Engineer: A tyrosine on one strand of the target sits where two helices and a loop of our 82-residue minibinder meet it. The target is the MG10 domain-containing protein of a bacterial alpha-2-macroglobulin, from a bioreactor metagenome, and this may be just one domain of it.

Target: MDKVRSSGSALKAEKQLLVERIVDNRKTIFPINGQNINKAQQIVKKGDKIITRMVVTTDRNLEFVALKDNRAANLEPVNQLSGCNWKEQVIYYRTVKDASTQYFFNYLPKGTYVFEDEYYVNASGEFSGGTASIQCLYAPEFVGTSAGERLVVF

Starting binder: SKEMRKFMHAVANEVYEIGSVKTEKNAKKLKKKVVKAYKKYNKDGDLSLSKKELLKLLKKAFEQNNLVELLIDIMKEMRKNQ

A model of the two together, with the target as the first chain:
């Protein structure tokens, strides 16, 4: 039962959508929303690459943690293979589904972790960018949900 | 409970090792390993999970090739009956 969402300083997930651009012959990453001096480079078009950046924080060692990234409807994963992964010195199992990407952590030590996935934009229009949710299955009072953001594609 | 934790760790380890259940070979192998762990840790009914329900969850996971959902569903079912 979701009792207090933001009390989840114990377990949190934050999500941000970023767009990849070529600036001065170099790949540069920009938030798709927010205050930025290069607003034109933040405009997302069909065919662009979007990076979903998730920041997971826990203030204690947890077991059996599930993270779900609910994807914007117009994002197609670059990496569609499900399986075991190593990132941030953490082992997890990643499953790619039609509308979400899910991650299972047998162990999630205290700390802050950054997980990124890449997607191609396959349609123009206005979409929910989706939220990320995280829950410790053995102690379900530990739960968190990211803020939502809008994804507008020209 | 300690048996629930031990079972979940055993299942998770087999999921990490198997990688995928796209092939019938891998699905059969995972099923064998999970049922073996179930018998080991459920000798006194400690898991609060029937074998029938476990097999149903395994069948669902194999059909959907979704091993994260398998892990989530097993834990939810065991906790539901606590």
């Amino acid at each position: 039962m979701d009792k207090v969402r933001s009390s989840g300083s114990a377990l949190k997930a934050e999500k941000q959508l970023l767009v990849e651009r070529i600036v001065d012959n170099r790949k540069t990453i920009f938030p798709i929303n927010g205050q930025n001096i290069n607003k034109a480079q933040q405009i997302v078009k069909k065919g662009d690459k979007i990076i979903t950046r998730m920041v997971v924080t826990t203030d204690r060692n947890l077991e059996f943690v599930a993270l779900k990234d609910n994807r914007a409807a117009n994002l197609e994963p670059v990496n569609q293979l499900s399986g075991c992964n190593w990132k941030e010195q953490v082992i997890y199992y990643r499953t790619v589904k039609d509308a979400s990407t899910q991650y299972f952590f047998n162990y999630l030590p205290k700390g802050t972790y950054v997980f990124e996935d890449e997607y191609y934009v396959n349609a123009s229009g206005e979409f929910s960018g989706g939220t990320a949710s995280i829950q410790c299955l053995y102690a379900p009072e530990f739960v968190g949900t990211s803020a939502g953001e809008r994804l507008v594609v020209f | 409970s300690k048996e629930m934790r031990k079972f979940m760790h055993a299942v998770a380890n087999e999921v990490y090792e198997i990688g995928s259940v796209k092939t019938e070979k891998n699905a059969k192998k995972l099923k064998k390993k999970v049922v073996k762990a179930y018998k080991k840790y459920n000798k006194d009914g400690d898991l609060s999970l029937s074998k029938k329900e476990l097999l149903k969850l395994l069948k669902k996971a194999f059909e959907q090739n979704n091993l994260v959902e398998l892990l989530i569903d097993i834990m939810k079912e065991m906790r539901k009956n606590q």

Analyst: That is target Tyr93. Binder helices 1 and 4 lie across a largely aromatic surface that also includes target Phe64, Phe104 and Tyr138. Every structure and outcome here is computed, with effects judged from predictions and nothing measured in a lab.

Engineer: What does L71M do in helix 4?

Analyst: It ranks higher and enters the parent sequence. Methionine packs on target Phe104 as leucine does, and its flexible chain may fit the ring better. Binder His9 and Tyr16 also add contacts with target Asn106.

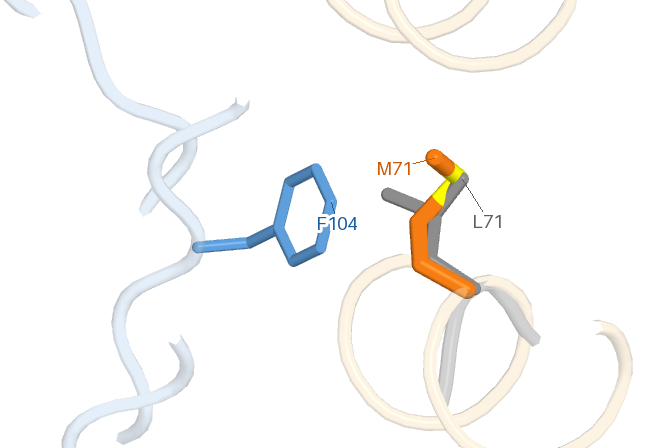
L71M beside target Phe104, with the old side chain gray, the new one orange and target residues blue, as in every close-up. Dashes in these pictures mark polar contacts in a single prediction; the discussion ignores those that don't recur across predictions.

Engineer: And V15W, in helix 1?

Analyst: That scores below the parent. Tryptophan keeps valine's packing on target Tyr93 and adds a hydrogen bond, but binder Ala12 and Tyr16 lose contacts with target Asn106. The bulk may shift the helix.

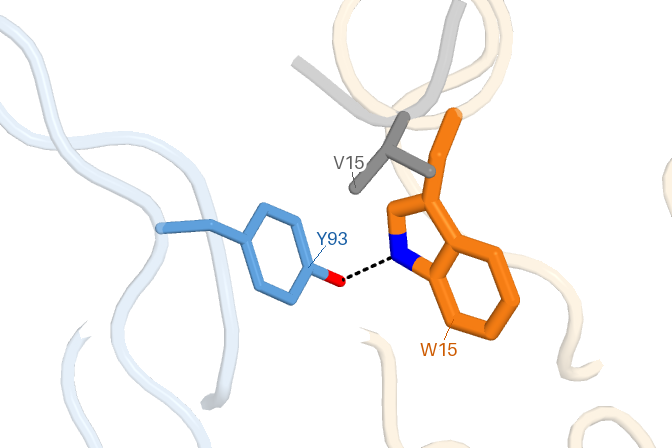
V15W with target Tyr93.

Engineer: How does L67F fare in helix 4?

Analyst: It is computed to be unfavorable. Either side chain rests on target Tyr93, so the ring finds no new partner, while binder Ala12 and Tyr16 again give up contacts with target Asn106.

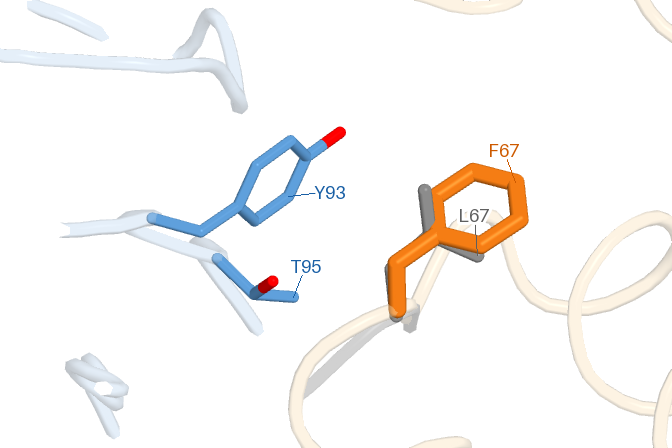
L67F with target Tyr93 and Thr95.

Engineer: What about M4W, near the start of helix 1?

Analyst: M4W is predicted to be advantageous and joins L71M in the parent sequence. Methionine has no stable target contact here, whereas tryptophan lies against target Phe64 and Tyr138. Its broad ring probably covers aromatic surface that was going unused.

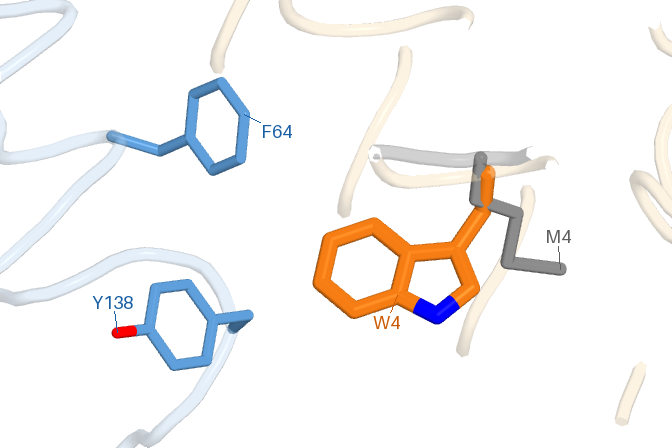
M4W with target Phe64 and Tyr138.

Engineer: Next come two loop edits, S20M/N66V.

Analyst: The pair ranks far lower. Binder Ser20 only grazes target Tyr93, and methionine reaches target Gly83. Binder Asn66 sits against target Thr95 and Lys97, while valine merely brushes the lysine. Losing a polar residue beside polar partners may hurt, but the two effects cannot be separated.

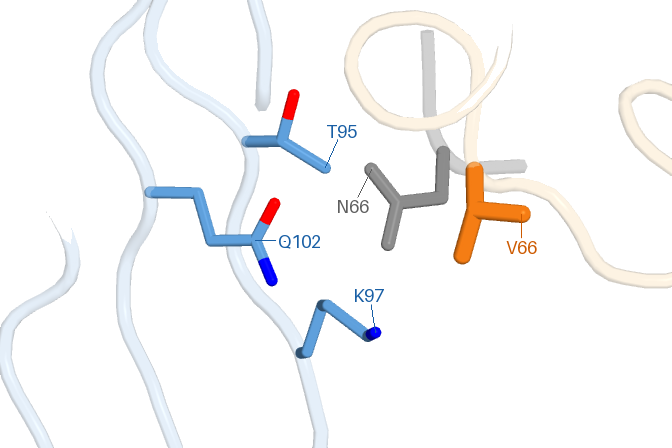
N66V with target Thr95, Lys97 and Gln102.

Engineer: What happens with L67F/V68A?

Analyst: It is greatly inferior by the score. Binder Phe67 stays on target Tyr93. Binder Val68 packs against target Thr95, Gln102, Tyr103 and Phe104, but alanine makes only a backbone hydrogen bond to Thr95. That lost packing plausibly adds to the cost L67F shows alone.

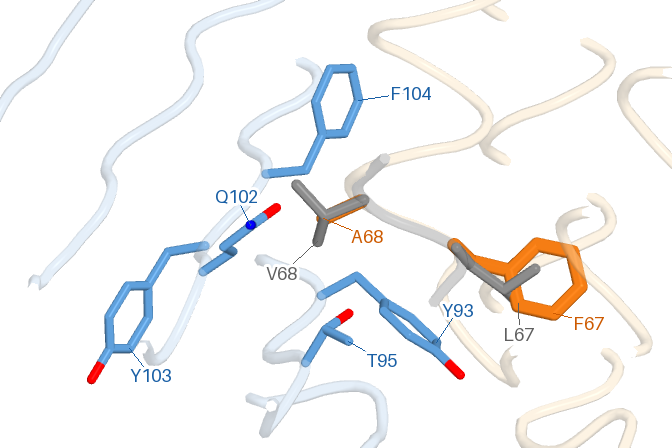
L67F/V68A with target Tyr93, Thr95, Gln102, Tyr103 and Phe104.

Engineer: And S20V by itself?

Analyst: It scores below the parent. Valine skims target Ser82 and Tyr93, hardly more than serine does, and binder Ala12 leaves target Phe104. A greasy side chain may gain little at this loop position, though the contacts don't settle it.

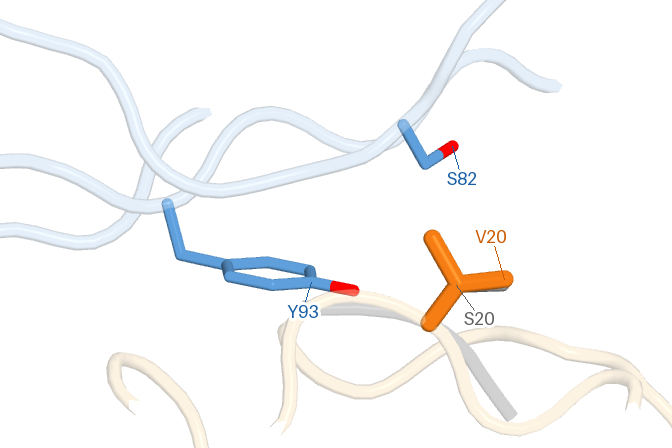
S20V with target Ser82 and Tyr93.

Engineer: Where does V68W land?

Analyst: It is predicted to be severely damaging. Tryptophan trades valine's contact with target Thr95 for target Ala66 and hydrogen-bonds to the backbone of target Tyr103. Binder Asn66 also loses Thr95, suggesting that the large ring disturbs how helix 4 sits.

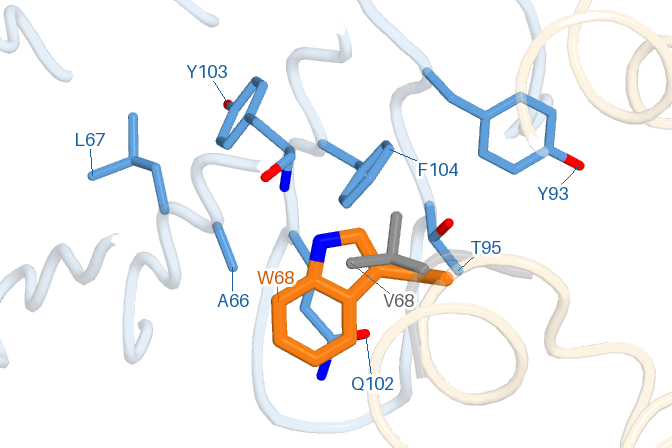
V68W with target Ala66, Leu67, Tyr93, Thr95, Gln102, Tyr103 and Phe104.

Engineer: This round edits helices 1 and 4 together, with R5N/M75E.

Analyst: It ranks far lower, and the binder cannot be placed reliably. In the parent, binder Arg5 forms a salt bridge with target Glu63, and binder Met75 rests on target Phe64, Leu137 and Tyr138. Removing the ion pair or putting a charge on that hydrophobic patch could each be responsible.

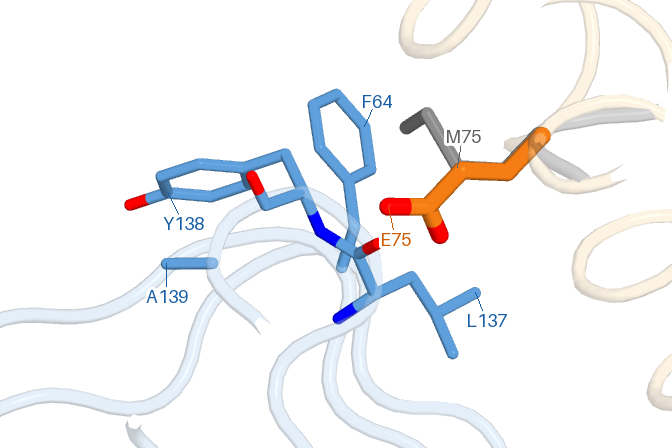
M75E laid onto the parent's pose, with target Phe64, Leu137, Tyr138 and Ala139.

Engineer: What does V68A do alone?

Analyst: It is computed to be unfavorable, though less so than with L67F. Valine's packing again gives way to a backbone hydrogen bond with target Thr95. A new salt bridge from binder Glu69 to target Lys97 apparently cannot make up for the space alanine leaves.

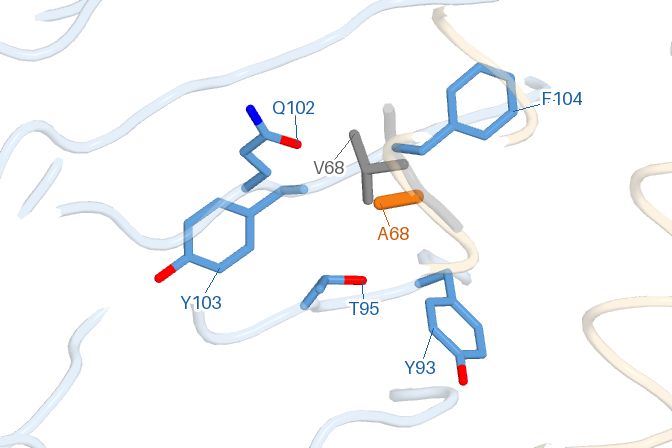
V68A with target Tyr93, Thr95, Gln102, Tyr103 and Phe104.

Engineer: How about L67N/I72K?

Analyst: That scores far below the parent, and the predicted placement is too uncertain to read. Binder Leu67 normally covers target Tyr93, and binder Ile72 covers target Ala66 and Leu137. Polar groups are probably costly to bury there, but neither edit can be singled out.

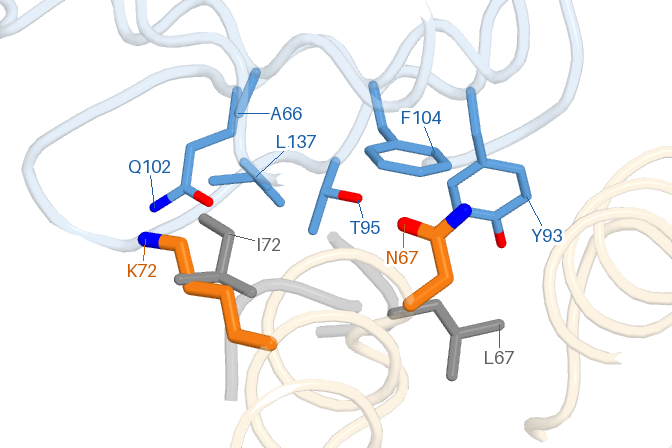
L67N/I72K with target Ala66, Tyr93, Thr95, Gln102, Phe104 and Leu137.

Engineer: And L67W?

Analyst: It is inferior by the score. Like leucine, tryptophan packs only on target Tyr93, while binder Val68 loses target Tyr103 and binder Ala12 loses target Phe104. The ring seems to unsettle its neighbors.

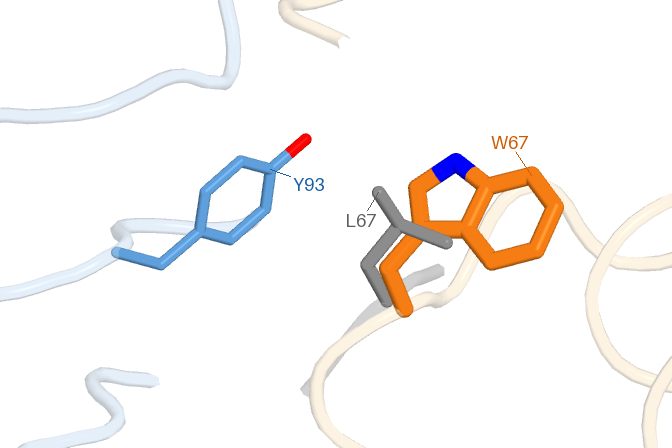
L67W with target Tyr93.

Engineer: What comes of L67S/V68F?

Analyst: The pair is predicted to be heavily damaging. Serine lets go of target Tyr93, as does binder Val15. Phenylalanine keeps target Gln102 and Phe104 but drops Thr95 and Tyr103. Both positions lose packing, so either could contribute.

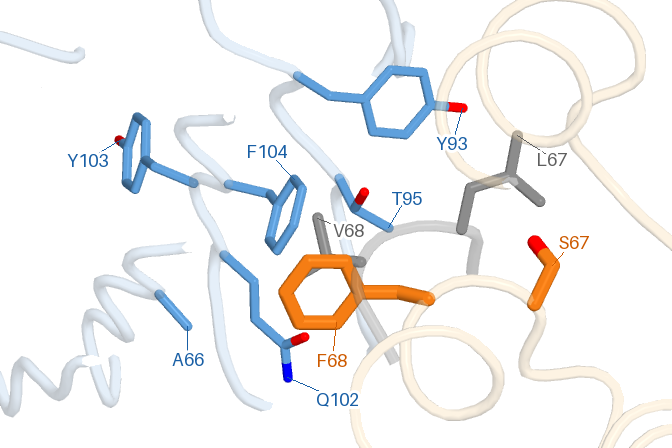
L67S/V68F with target Ala66, Tyr93, Thr95, Gln102, Tyr103 and Phe104.

Engineer: L67I keeps the size and moves the branch. What is the outcome?

Analyst: It ranks lower. Isoleucine still meets target Tyr93, but binder Asn66 comes off target Thr95. With both aromatic replacements also falling short, I infer that leucine's shape matters beyond simply being hydrophobic.

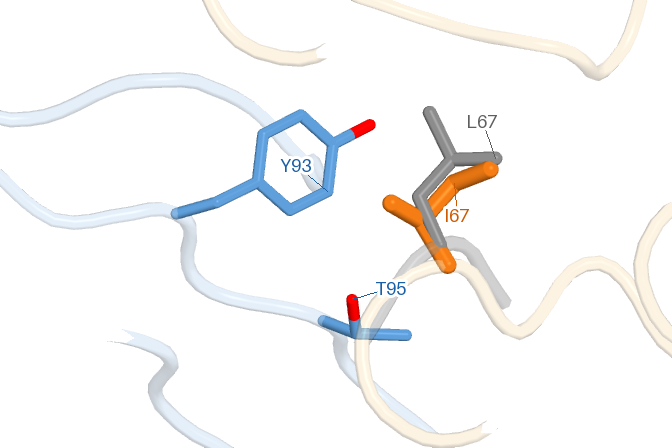
L67I with target Tyr93 and Thr95.

Engineer: What about E17A/S20D, in helix 1 and the following loop?

Analyst: It is superior by the score, and both edits enter the parent sequence. Neither glutamate nor alanine at binder position 17 holds a target contact, and binder Asp20 only brushes target Ser82 and Tyr93. A hydrogen bond to target Asn106 passes from binder His9 to Tyr16. These contacts don't explain the gain, and neither edit can claim it alone.

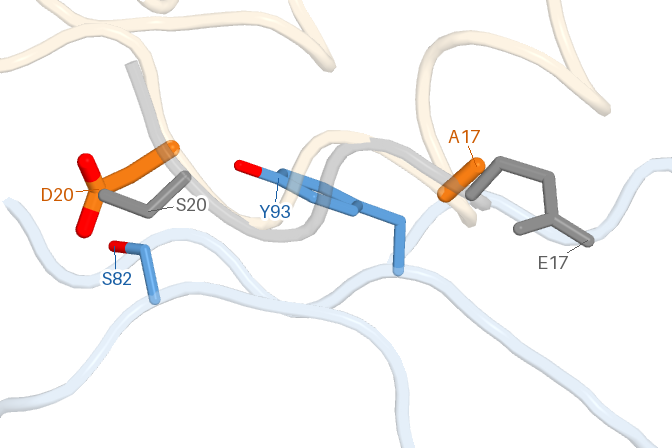
E17A/S20D with target Ser82 and Tyr93.

Engineer: How does W4I compare?

Analyst: It is computed to be unfavorable. Binder Trp4 spans target Met1, Phe64 and Tyr138, whereas isoleucine scarcely reaches Tyr138. Binder Arg79 loses its hold on that tyrosine too. Together with M4W, this suggests the position needs a broad ring.

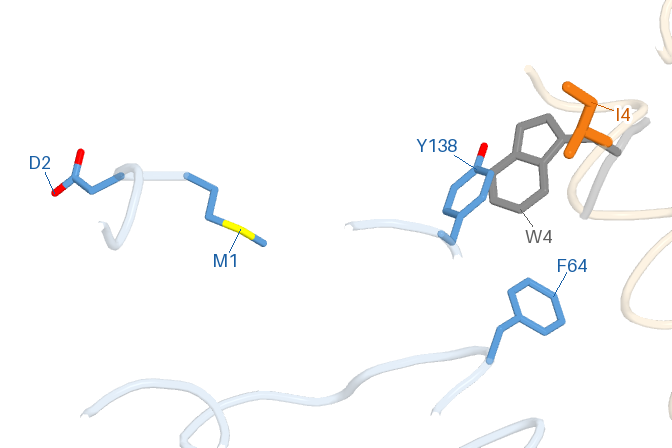
W4I with target Met1, Asp2, Phe64 and Tyr138.

Engineer: And V68L?

Analyst: It scores far below the parent. Leucine retains target Gln102 and Phe104 but loses Tyr103, and binder Ile72 lifts off target Ala66. Since smaller and larger residues both fare worse, this spot appears closely matched to valine.

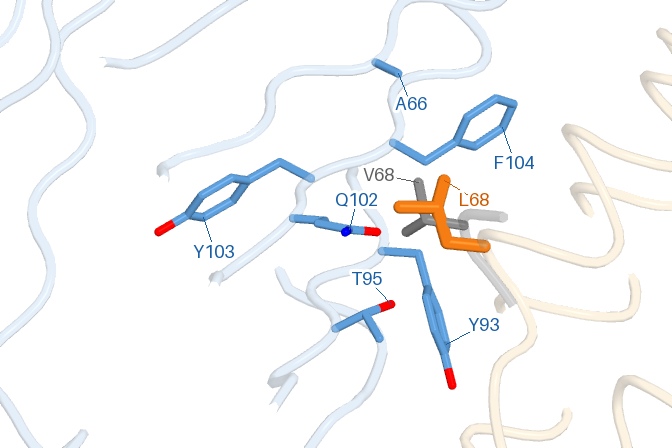
V68L with target Ala66, Tyr93, Thr95, Gln102, Tyr103 and Phe104.

Engineer: What does E69L do next door?

Analyst: It is predicted to be tolerated, ranking about level, and is not carried forward. Glutamate only just reaches target Gln102 and leucine has no lasting partner, so this side chain probably contributes little.

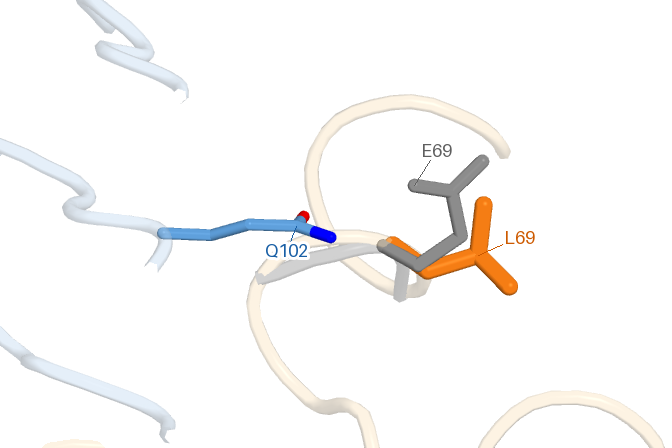
E69L with target Gln102.

Engineer: And R5Y, in helix 1?

Analyst: It ranks lower. Tyrosine hydrogen-bonds to target Glu63 and packs on it and on target Phe64, but arginine's salt bridge is gone. The charge pairing seems worth more than the added packing.

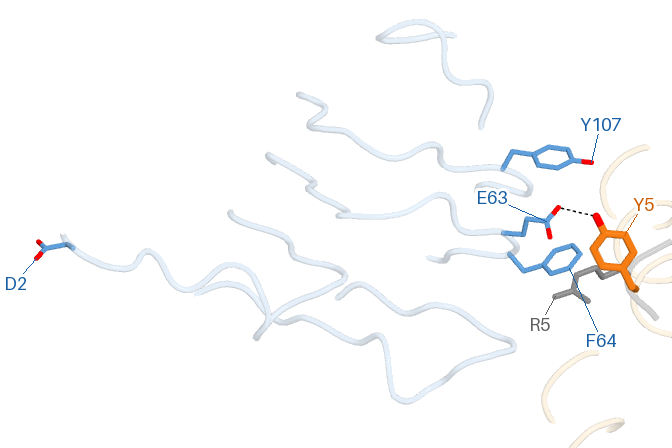
R5Y with target Asp2, Glu63, Phe64 and Tyr107.

Engineer: Which design comes out best overall?

Analyst: The one carrying M4W/E17A/S20D/L71M. It ranks far above the start and its interface is confidently predicted, though real binding remains unknown.

Final binder: SKEWRKFMHAVANEVYAIGDVKTEKNAKKLKKKVVKAYKKYNKDGDLSLSKKELLKLLKKAFEQNNLVELMIDIMKEMRKNQ

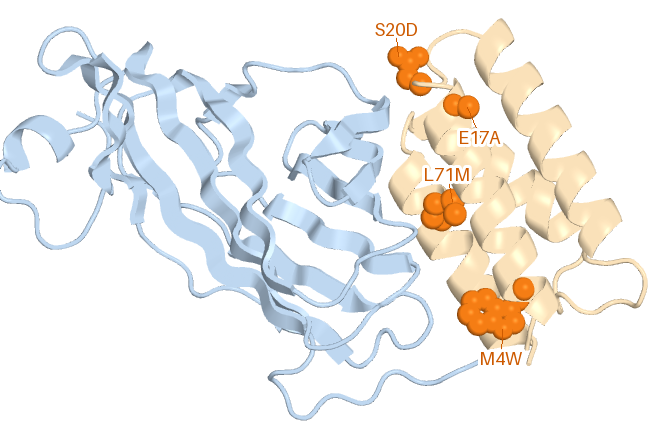
The whole final complex, with the target pale blue, the binder pale orange and side chains that differ from the start as orange spheres.

Engineer: So what does this target want from a binder?

Analyst: The predictions favor closely fitted hydrophobic side chains with polar partners at the edge. On helix 1, they favor tryptophan at position 4 against target Phe64 and Tyr138, arginine at 5 for target Glu63, and valine over tryptophan at 15. Binder His9 and Tyr16, never edited, supply hydrogen bonds and packing around target Asn106.

On helix 4, they favor leucine at 67 on target Tyr93, valine at 68 against target Gln102 through Phe104, and methionine at 71 on that same phenylalanine. Binder Ile72 and Met75 cover the patch around target Leu137 and probably need to stay nonpolar, although each is changed only alongside another edit. Binder position 69 looks permissive, and Ala17 with Asp20 is favored as a pair.

They argue against resizing binder Val68, adding large rings at 15 or 67, placing hydrophobic residues at 20, dropping the charge at 5, or bringing charges onto the hydrophobic face. Extra bulk is favored where it reaches uncovered aromatic surface, and tends to rank lower where a side chain already fits.